Biochemist: The target is a TonB-like protein from Flavobacterium.

Target sequence: MKLISRINFKTIVFLALLCLSAKGFAQETENSAIEKQEASKLADVEIKPEFPGGMNGFYKFVGKTFNMPIEASKNKVQGKVYLQFIIEKDGSVNEVIILKDMGYGLGDEAARVLKLSPKWTPASINGKRVRVMYSLPIMIST

Starting binder sequence: QFVVKAHPFILDDDDEDDIEKKKEEFLEYEEKLVEMMKEDGLSDEEIKEFEKKMLKRMKKFLGV

Structure prediction before any mutation:
Amino acid sequence: MKLISRINFKTIVFLALLCLSAKGFAQETENSAIEKQEASKLADVEIKPEFPGGMNGFYKFVGKTFNMPIEASKNKVQGKVYLQFIIEKDGSVNEVIILKDMGYGLGDEAARVLKLSPKWTPASINGKRVRVMYSLPIMIST
Amino acid sequence: QFVVKAHPFILDDDDEDDIEKKKEEFLEYEEKLVEMMKEDGLSDEEIKEFEKKMLKRMKKFLGV
Repeated sequence: MKLISRINFKTIVFLALLCLSAKGFAQETENSAIEKQEASKLADVEIKPEFPGGMNGFYKFVGKTFNMPIEASKNKVQGKVYLQFIIEKDGSVNEVIILKDMGYGLGDEAARVLKLSPKWTPASINGKRVRVMYSLPIMIST
Repeated sequence: QFVVKAHPFILDDDDEDDIEKKKEEFLEYEEKLVEMMKEDGLSDEEIKEFEKKMLKRMKKFLGV
């Protein structure tokens, strides 16, 4: 998605950290150094984890995978299920828990869906991959 | 029909010497989630159960 290209997070972020002290070198090749320094500043930002295909991909995955429990449909439930999970440095989804269930099998089903997630693009800060905890309210409306 | 708003908390950064700061950040993160839950109408008892789960998560991932 466009977020990755806007952030330029990969190898440019690593070069950005090294290039912070390379302003003296930039005086020798100023045009190229200026462009690298600008890319380095953009690459110093936090890179958030990303589901394959971004949020649209995430919504498609959930919509395709989520099976509305019969008890939820029968009772026409409306409310939020609160989930939490970890996105590991390799992008895998782990440690899925239900922070707040609303019953009717909804928490278990939401957790099942998240446990089936493909790997995400991992988060990074200044070019180093980090683990991120997500807390996620899911609105249920039958 | 799902409306999703993710609330991230970064577990690892490059400064491992700041565990007390990280604990403070986690507690602030939890407070924001509690505020959301209160706005969503969760009872004091439901929030207390959530806080118990968050304490277990802090202990597991931050070593406290």

Structural biologist: All the structures and outcomes here are predictions from a model, and none has been checked by experiment.

Biochemist: What happens when the binder's phenylalanine 50 is changed to aspartate?

Structural biologist: It scores below the starting design, which stays as the current lead. Phe50, in the binder's second helix, rests against target Leu99, whereas aspartate only grazes it and the binder shifts. A short, charged side chain is probably a poor partner for leucine.

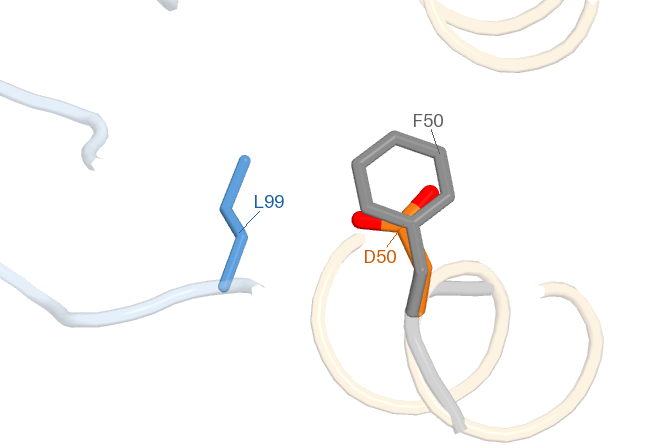
Phenylalanine 50 to aspartate beside target Leu99, with the old side chain gray, the new one orange and target residues blue. These views use one predicted model apiece and draw its polar contacts as dashes; the text follows the consensus of the predictions, so the two can differ.

Biochemist: What about histidine 7 to phenylalanine with proline 8 to leucine, both in the binder's strand?

Structural biologist: The pair is superior by the score and becomes the current lead. Phe7 keeps the backbone hydrogen bond to target Ser135 and adds packing against target Pro137. Pro8 touches target Tyr134, but Leu8 reaches the target's Pro49 and Val132 as well, in a shifted pose. More hydrophobic contact may help, as may removing a proline from a strand, though the credit can't be divided between the mutations.

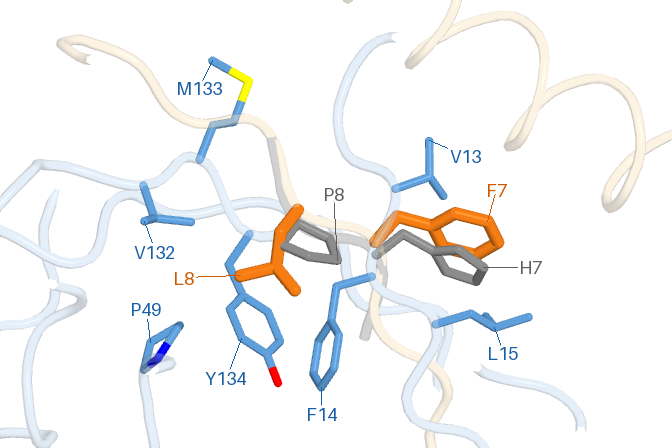
Histidine 7 to phenylalanine and proline 8 to leucine, near target Pro49, Val132 and Tyr134.

Biochemist: And tyrosine 29 to glycine, in the binder's first helix?

Structural biologist: That is expected to reduce affinity, so it is dropped. Tyr29 hydrogen-bonds to the target's Met133 backbone and Ser135, and lies against Met133. Glycine makes no lasting contact, and the pose moves. Glycine also tends to destabilize helices, so the cost could lie in the binder's own fold.

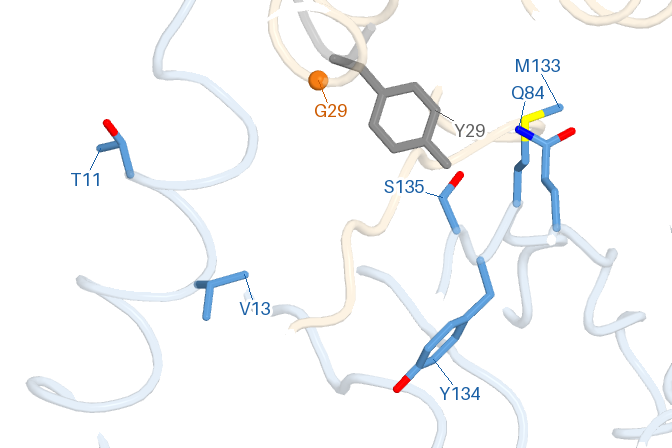
Tyrosine 29 to glycine, near target Gln84, Met133 and Ser135.

Biochemist: How does alanine 6 to threonine fare in the binder's strand?

Structural biologist: It scores above the current lead and replaces it. Ala6 touches only target Tyr134. Thr6 keeps that contact, packs against and hydrogen-bonds to target Glu35, and pairs its backbone with target Lys36 and Glu38. The pose shifts, and the binder's Gln1 and Phe2 engage the target from Ser32 to Ile34. Threonine is branched and favors strands, so it plausibly supports this longer pairing.

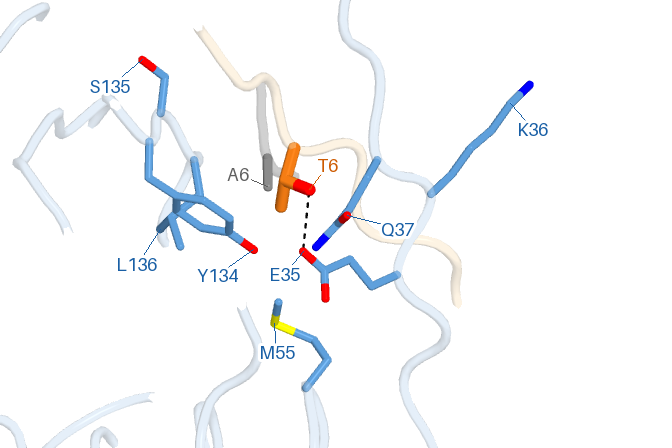
Alanine 6 to threonine, near target Glu35, Lys36 and Tyr134.

Biochemist: What comes of valine 4 to proline together with leucine 42 to valine?

Structural biologist: This trial is inferior by the score, and neither mutation is kept. The binder's Val4 pairs its backbone with target Ile34 and Lys36 and nestles against target Met55, Tyr59 and Pro137. Proline loses all of that, and binder Gln1 and Phe2 lose contacts as the pose changes. In the loop between the binder's helices, Val42 keeps target Lys100 but loses target Tyr82. This trial alone can't separate the effects.

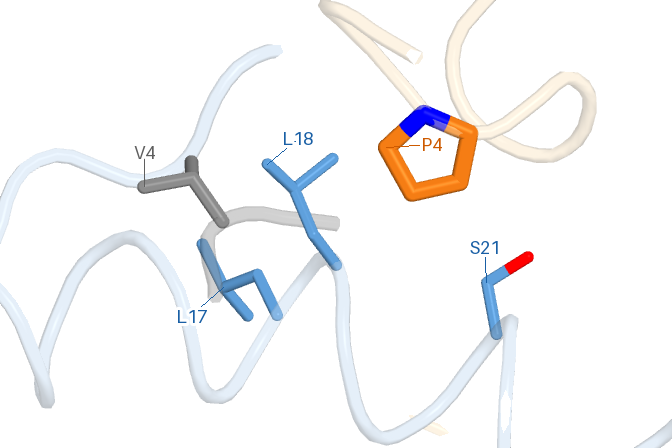
Valine 4 to proline, with target Leu17, Leu18 and Ser21.

Biochemist: Suppose the binder takes aspartate 14 to proline and phenylalanine 50 to methionine?

Structural biologist: It scores about level with the current lead, which stays. In the loop after the strand, Pro14 trades a hydrogen bond to target Asn126 for packing against target Ile125 and Lys128, while binder Asp15 picks up the bond to Asn126. Met50 still lies against target Leu99, which suggests that a sizeable hydrophobic side chain suffices there.

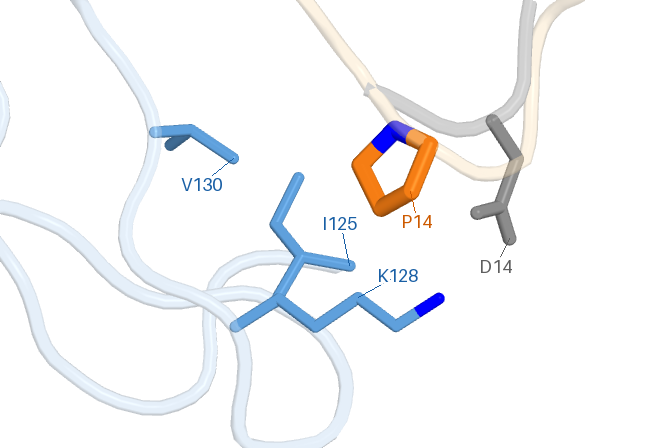
Aspartate 14 to proline, near target Ile125, Lys128 and Val130.

Biochemist: What does arginine 57 to glutamate do in the binder's second helix?

Structural biologist: Predicted affinity is essentially unchanged, and arginine stays. Reversing the charge removes the salt bridge and hydrogen bond to target Glu95, but Glu57 still hydrogen-bonds to target Gln84 and touches target Ile97. The salt bridge seems dispensable, or else is offset by new contacts such as binder Glu28 with target Ser40.

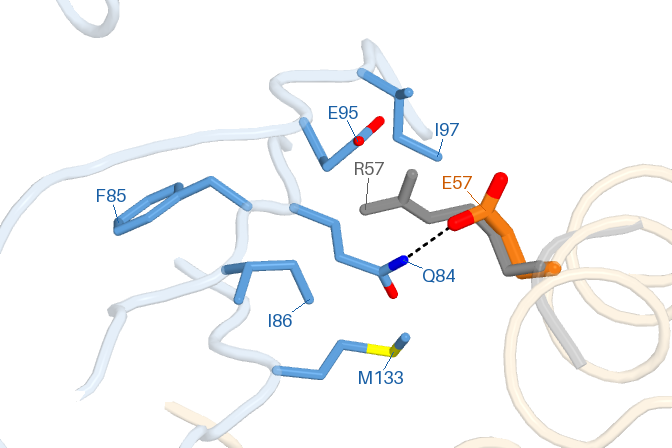
Arginine 57 to glutamate, near target Gln84, Glu95 and Ile97.

Biochemist: And aspartate 14 to asparagine with tyrosine 29 to arginine?

Structural biologist: The score is about the same, so the current lead holds. Binder Asn14 touches target Ile125 instead of bonding to Asn126. Binder Arg29 gives up tyrosine's contacts with target Gln84, Met133 and Ser135. The pose shifts, and the binder's N-terminus pairs with target Met139 and Ser141 instead of Ser32, which may compensate. Lost tyrosine contacts therefore may not explain the glycine result by themselves, since arginine also lacks them but suits a helix.

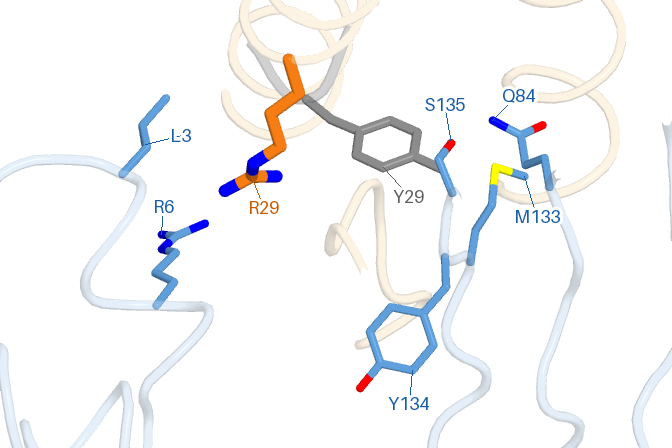
Tyrosine 29 to arginine, near target Gln84, Met133 and Ser135.

Biochemist: What about valine 4 to proline on its own?

Structural biologist: It scores below the current lead and is discarded. Again the binder loses the backbone pairing with target Ile34 and Lys36, the hydrophobic packing, and neighboring contacts from its Gln1 and Phe2. Proline has no backbone amide hydrogen to donate, so it probably interrupts the strand. This mutation could account for the earlier loss alongside Val42.

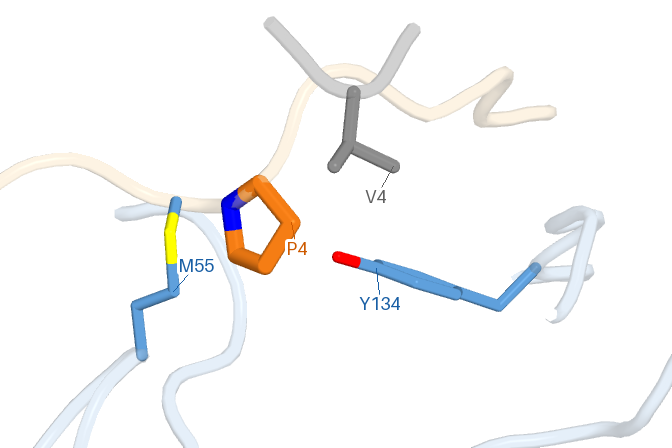
Valine 4 to proline, with target Met55 and Tyr134.

Biochemist: How about glutamate 46 to aspartate, in the binder's second helix?

Structural biologist: No real change in affinity is expected, and glutamate remains. Both acids lie against target Lys100 and form a salt bridge with it, so the shorter one apparently reaches well enough.

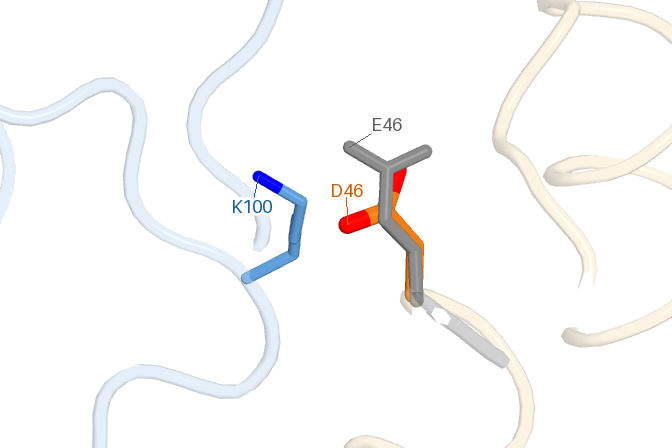
Glutamate 46 to aspartate, beside target Lys100.

Biochemist: What if valine 4 to proline is combined with aspartate 14 to proline?

Structural biologist: The combination is expected to reduce affinity and isn't adopted. Binder Pro14 again swaps target Asn126 for Ile125 and Lys128, while binder Pro4 loses valine's pairing and packing, and the pose moves. Since Pro4 alone also scores lower, it is the likelier cause.

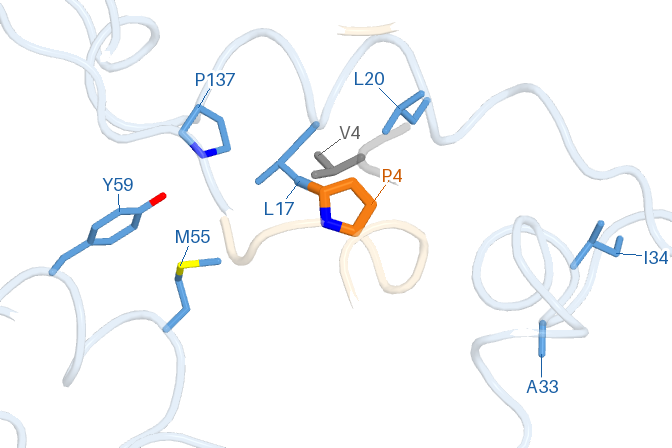
Valine 4 to proline, with target Ile34, Met55, Tyr59 and Pro137.

Biochemist: And leucine 27 to aspartate with arginine 57 to glutamate?

Structural biologist: That roughly ties with the current lead, which is retained. Position 27, in the binder's first helix, has no persistent target contact with either side chain. Binder Glu57 behaves as before, keeping target Gln84 and Ile97 and letting go of Glu95.

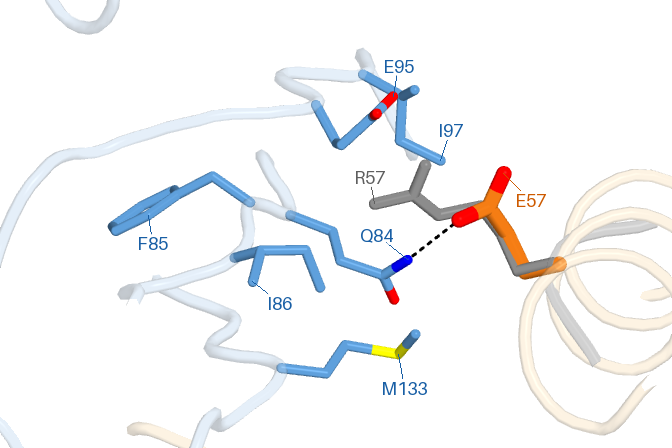
Arginine 57 to glutamate, with target Gln84, Glu95 and Ile97.

Biochemist: What is the effect of isoleucine 10 to proline, in the binder's strand?

Structural biologist: It is inferior by the score, so isoleucine stays. Ile10 sits against target Ile125 and Val130, while proline keeps Ile125 and exchanges Val130 for Val45. Binder Phe9 also loses its packing on target Met133, and binder Gln1 and Phe2 lose contacts. The rigid ring may distort the strand well beyond its own position.

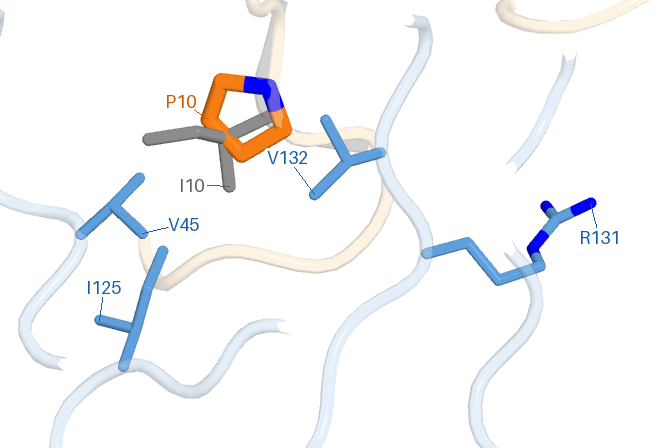
Isoleucine 10 to proline, near target Val45, Ile125 and Val132.

Biochemist: How does the binder do with aspartate 14 to proline plus leucine 42 to valine?

Structural biologist: It scores far below the current lead, and both are rejected. Pro14 touches target Ile125 in place of the bond to Asn126, and Val42 keeps target Lys100 but loses Tyr82. The pose shifts, and the binder's N-terminus loses contacts with target Ser32 through Ile34. Pro14 is tolerated alongside Met50, and these local changes don't explain so large a drop.

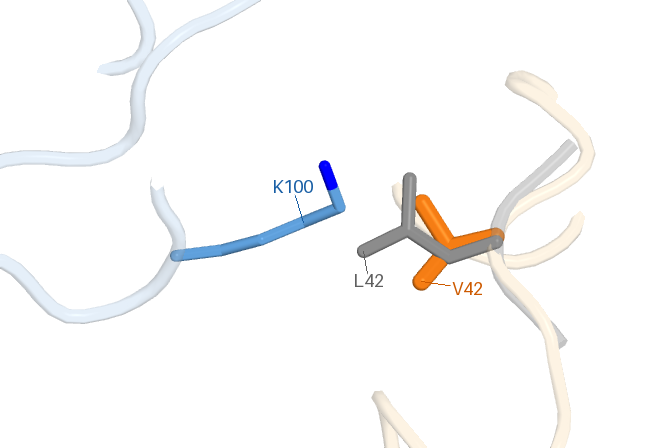
Leucine 42 to valine, beside target Lys100.

Biochemist: What about arginine 57 to glutamate with phenylalanine 61 to histidine, both in the binder's second helix?

Structural biologist: The score barely moves, and the current lead stands. Glu57 again gives up target Glu95. Phe61 touches target Ile86, Glu95 and Met133, while the smaller, more polar histidine keeps only Met133. This end of the helix appears forgiving.

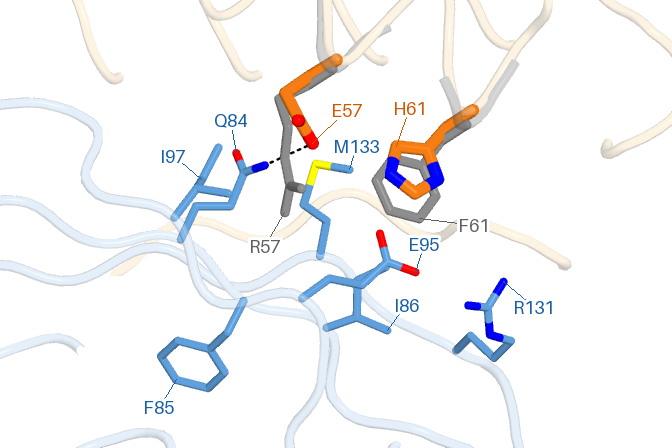
Arginine 57 to glutamate and phenylalanine 61 to histidine, near target Ile86, Glu95 and Met133.

Biochemist: And glutamate 25 to lysine, in the binder's first helix?

Structural biologist: Affinity is expected to fall, so it isn't carried forward. Glu25 lies against target Lys41 and forms a salt bridge with it. Lys25 has no stable target contact, the pose shifts, and binder Gln1 and Phe2 lose contacts. A positive charge probably repels Lys41 where the acid attracts it.

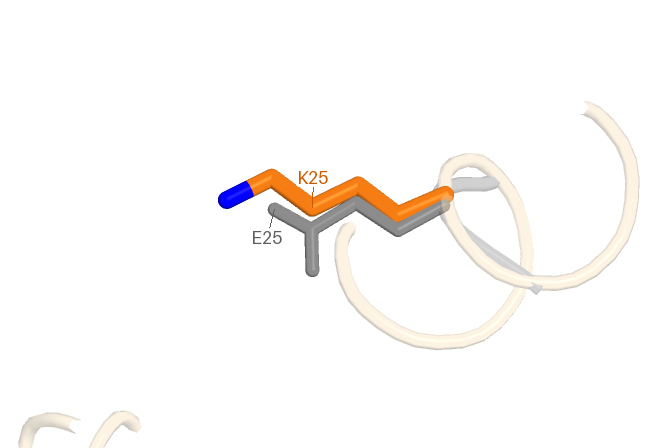
A close-up of glutamate 25 to lysine, with no target residue near enough to be drawn.

Biochemist: What does leucine 42 to valine do by itself?

Structural biologist: It scores on a par with the current lead, and leucine stays. This time binder Val42 touches both target Tyr82 and Lys100, just as leucine does. So the large drop with Pro14 seems to arise from the combination.

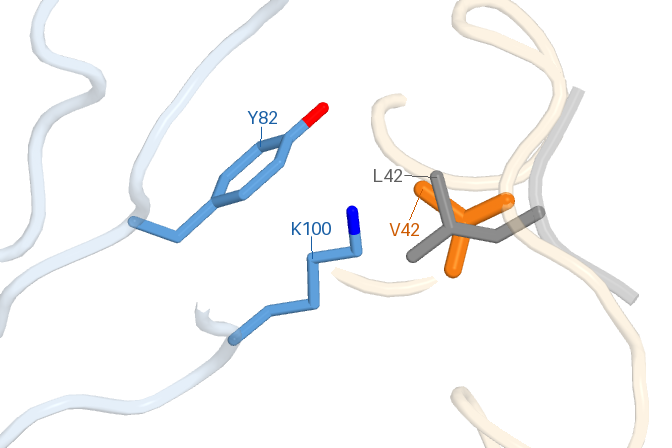
Leucine 42 to valine, beside target Tyr82 and Lys100.

Biochemist: Which design comes out best overall?

Structural biologist: The one carrying alanine 6 to threonine, histidine 7 to phenylalanine and proline 8 to leucine. It scores far above the starting design, and its interface is predicted with confidence.

Final binder sequence: QFVVKTFLFILDDDDEDDIEKKKEEFLEYEEKLVEMMKEDGLSDEEIKEFEKKMLKRMKKFLGV

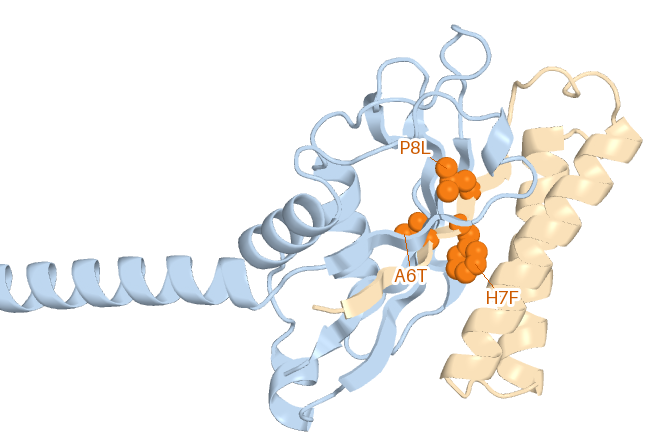
The whole final complex, with the target pale blue, the binder pale orange and the side chains that differ from the start as orange spheres.

Biochemist: So what does this target want from a binder?

Structural biologist: The predictions favor an unbroken strand that pairs with the target from Ser32 to Glu38 and along Met133 to Ser135. On the binder, that means valine at 4 against target Met55, Tyr59 and Pro137, threonine at 6 by target Glu35, and isoleucine at 10 against target Ile125 and Val130. Phenylalanine at 7 and leucine at 8 are favored as a pair.

In the binder's helices, they favor an acid at 25 for target Lys41 and a sizeable hydrophobic residue at 50 for target Leu99. Tyr29 contacts the target well, though it is replaceable in a different pose. Either acid serves at 46, and positions 27, 57 and 61 tolerate the changes tried.

The models disfavor proline at binder positions 4 or 10, lysine at 25, glycine at 29 and aspartate at 50. They also disfavor combining Pro14 with Val42, even though each is tolerated in another trial.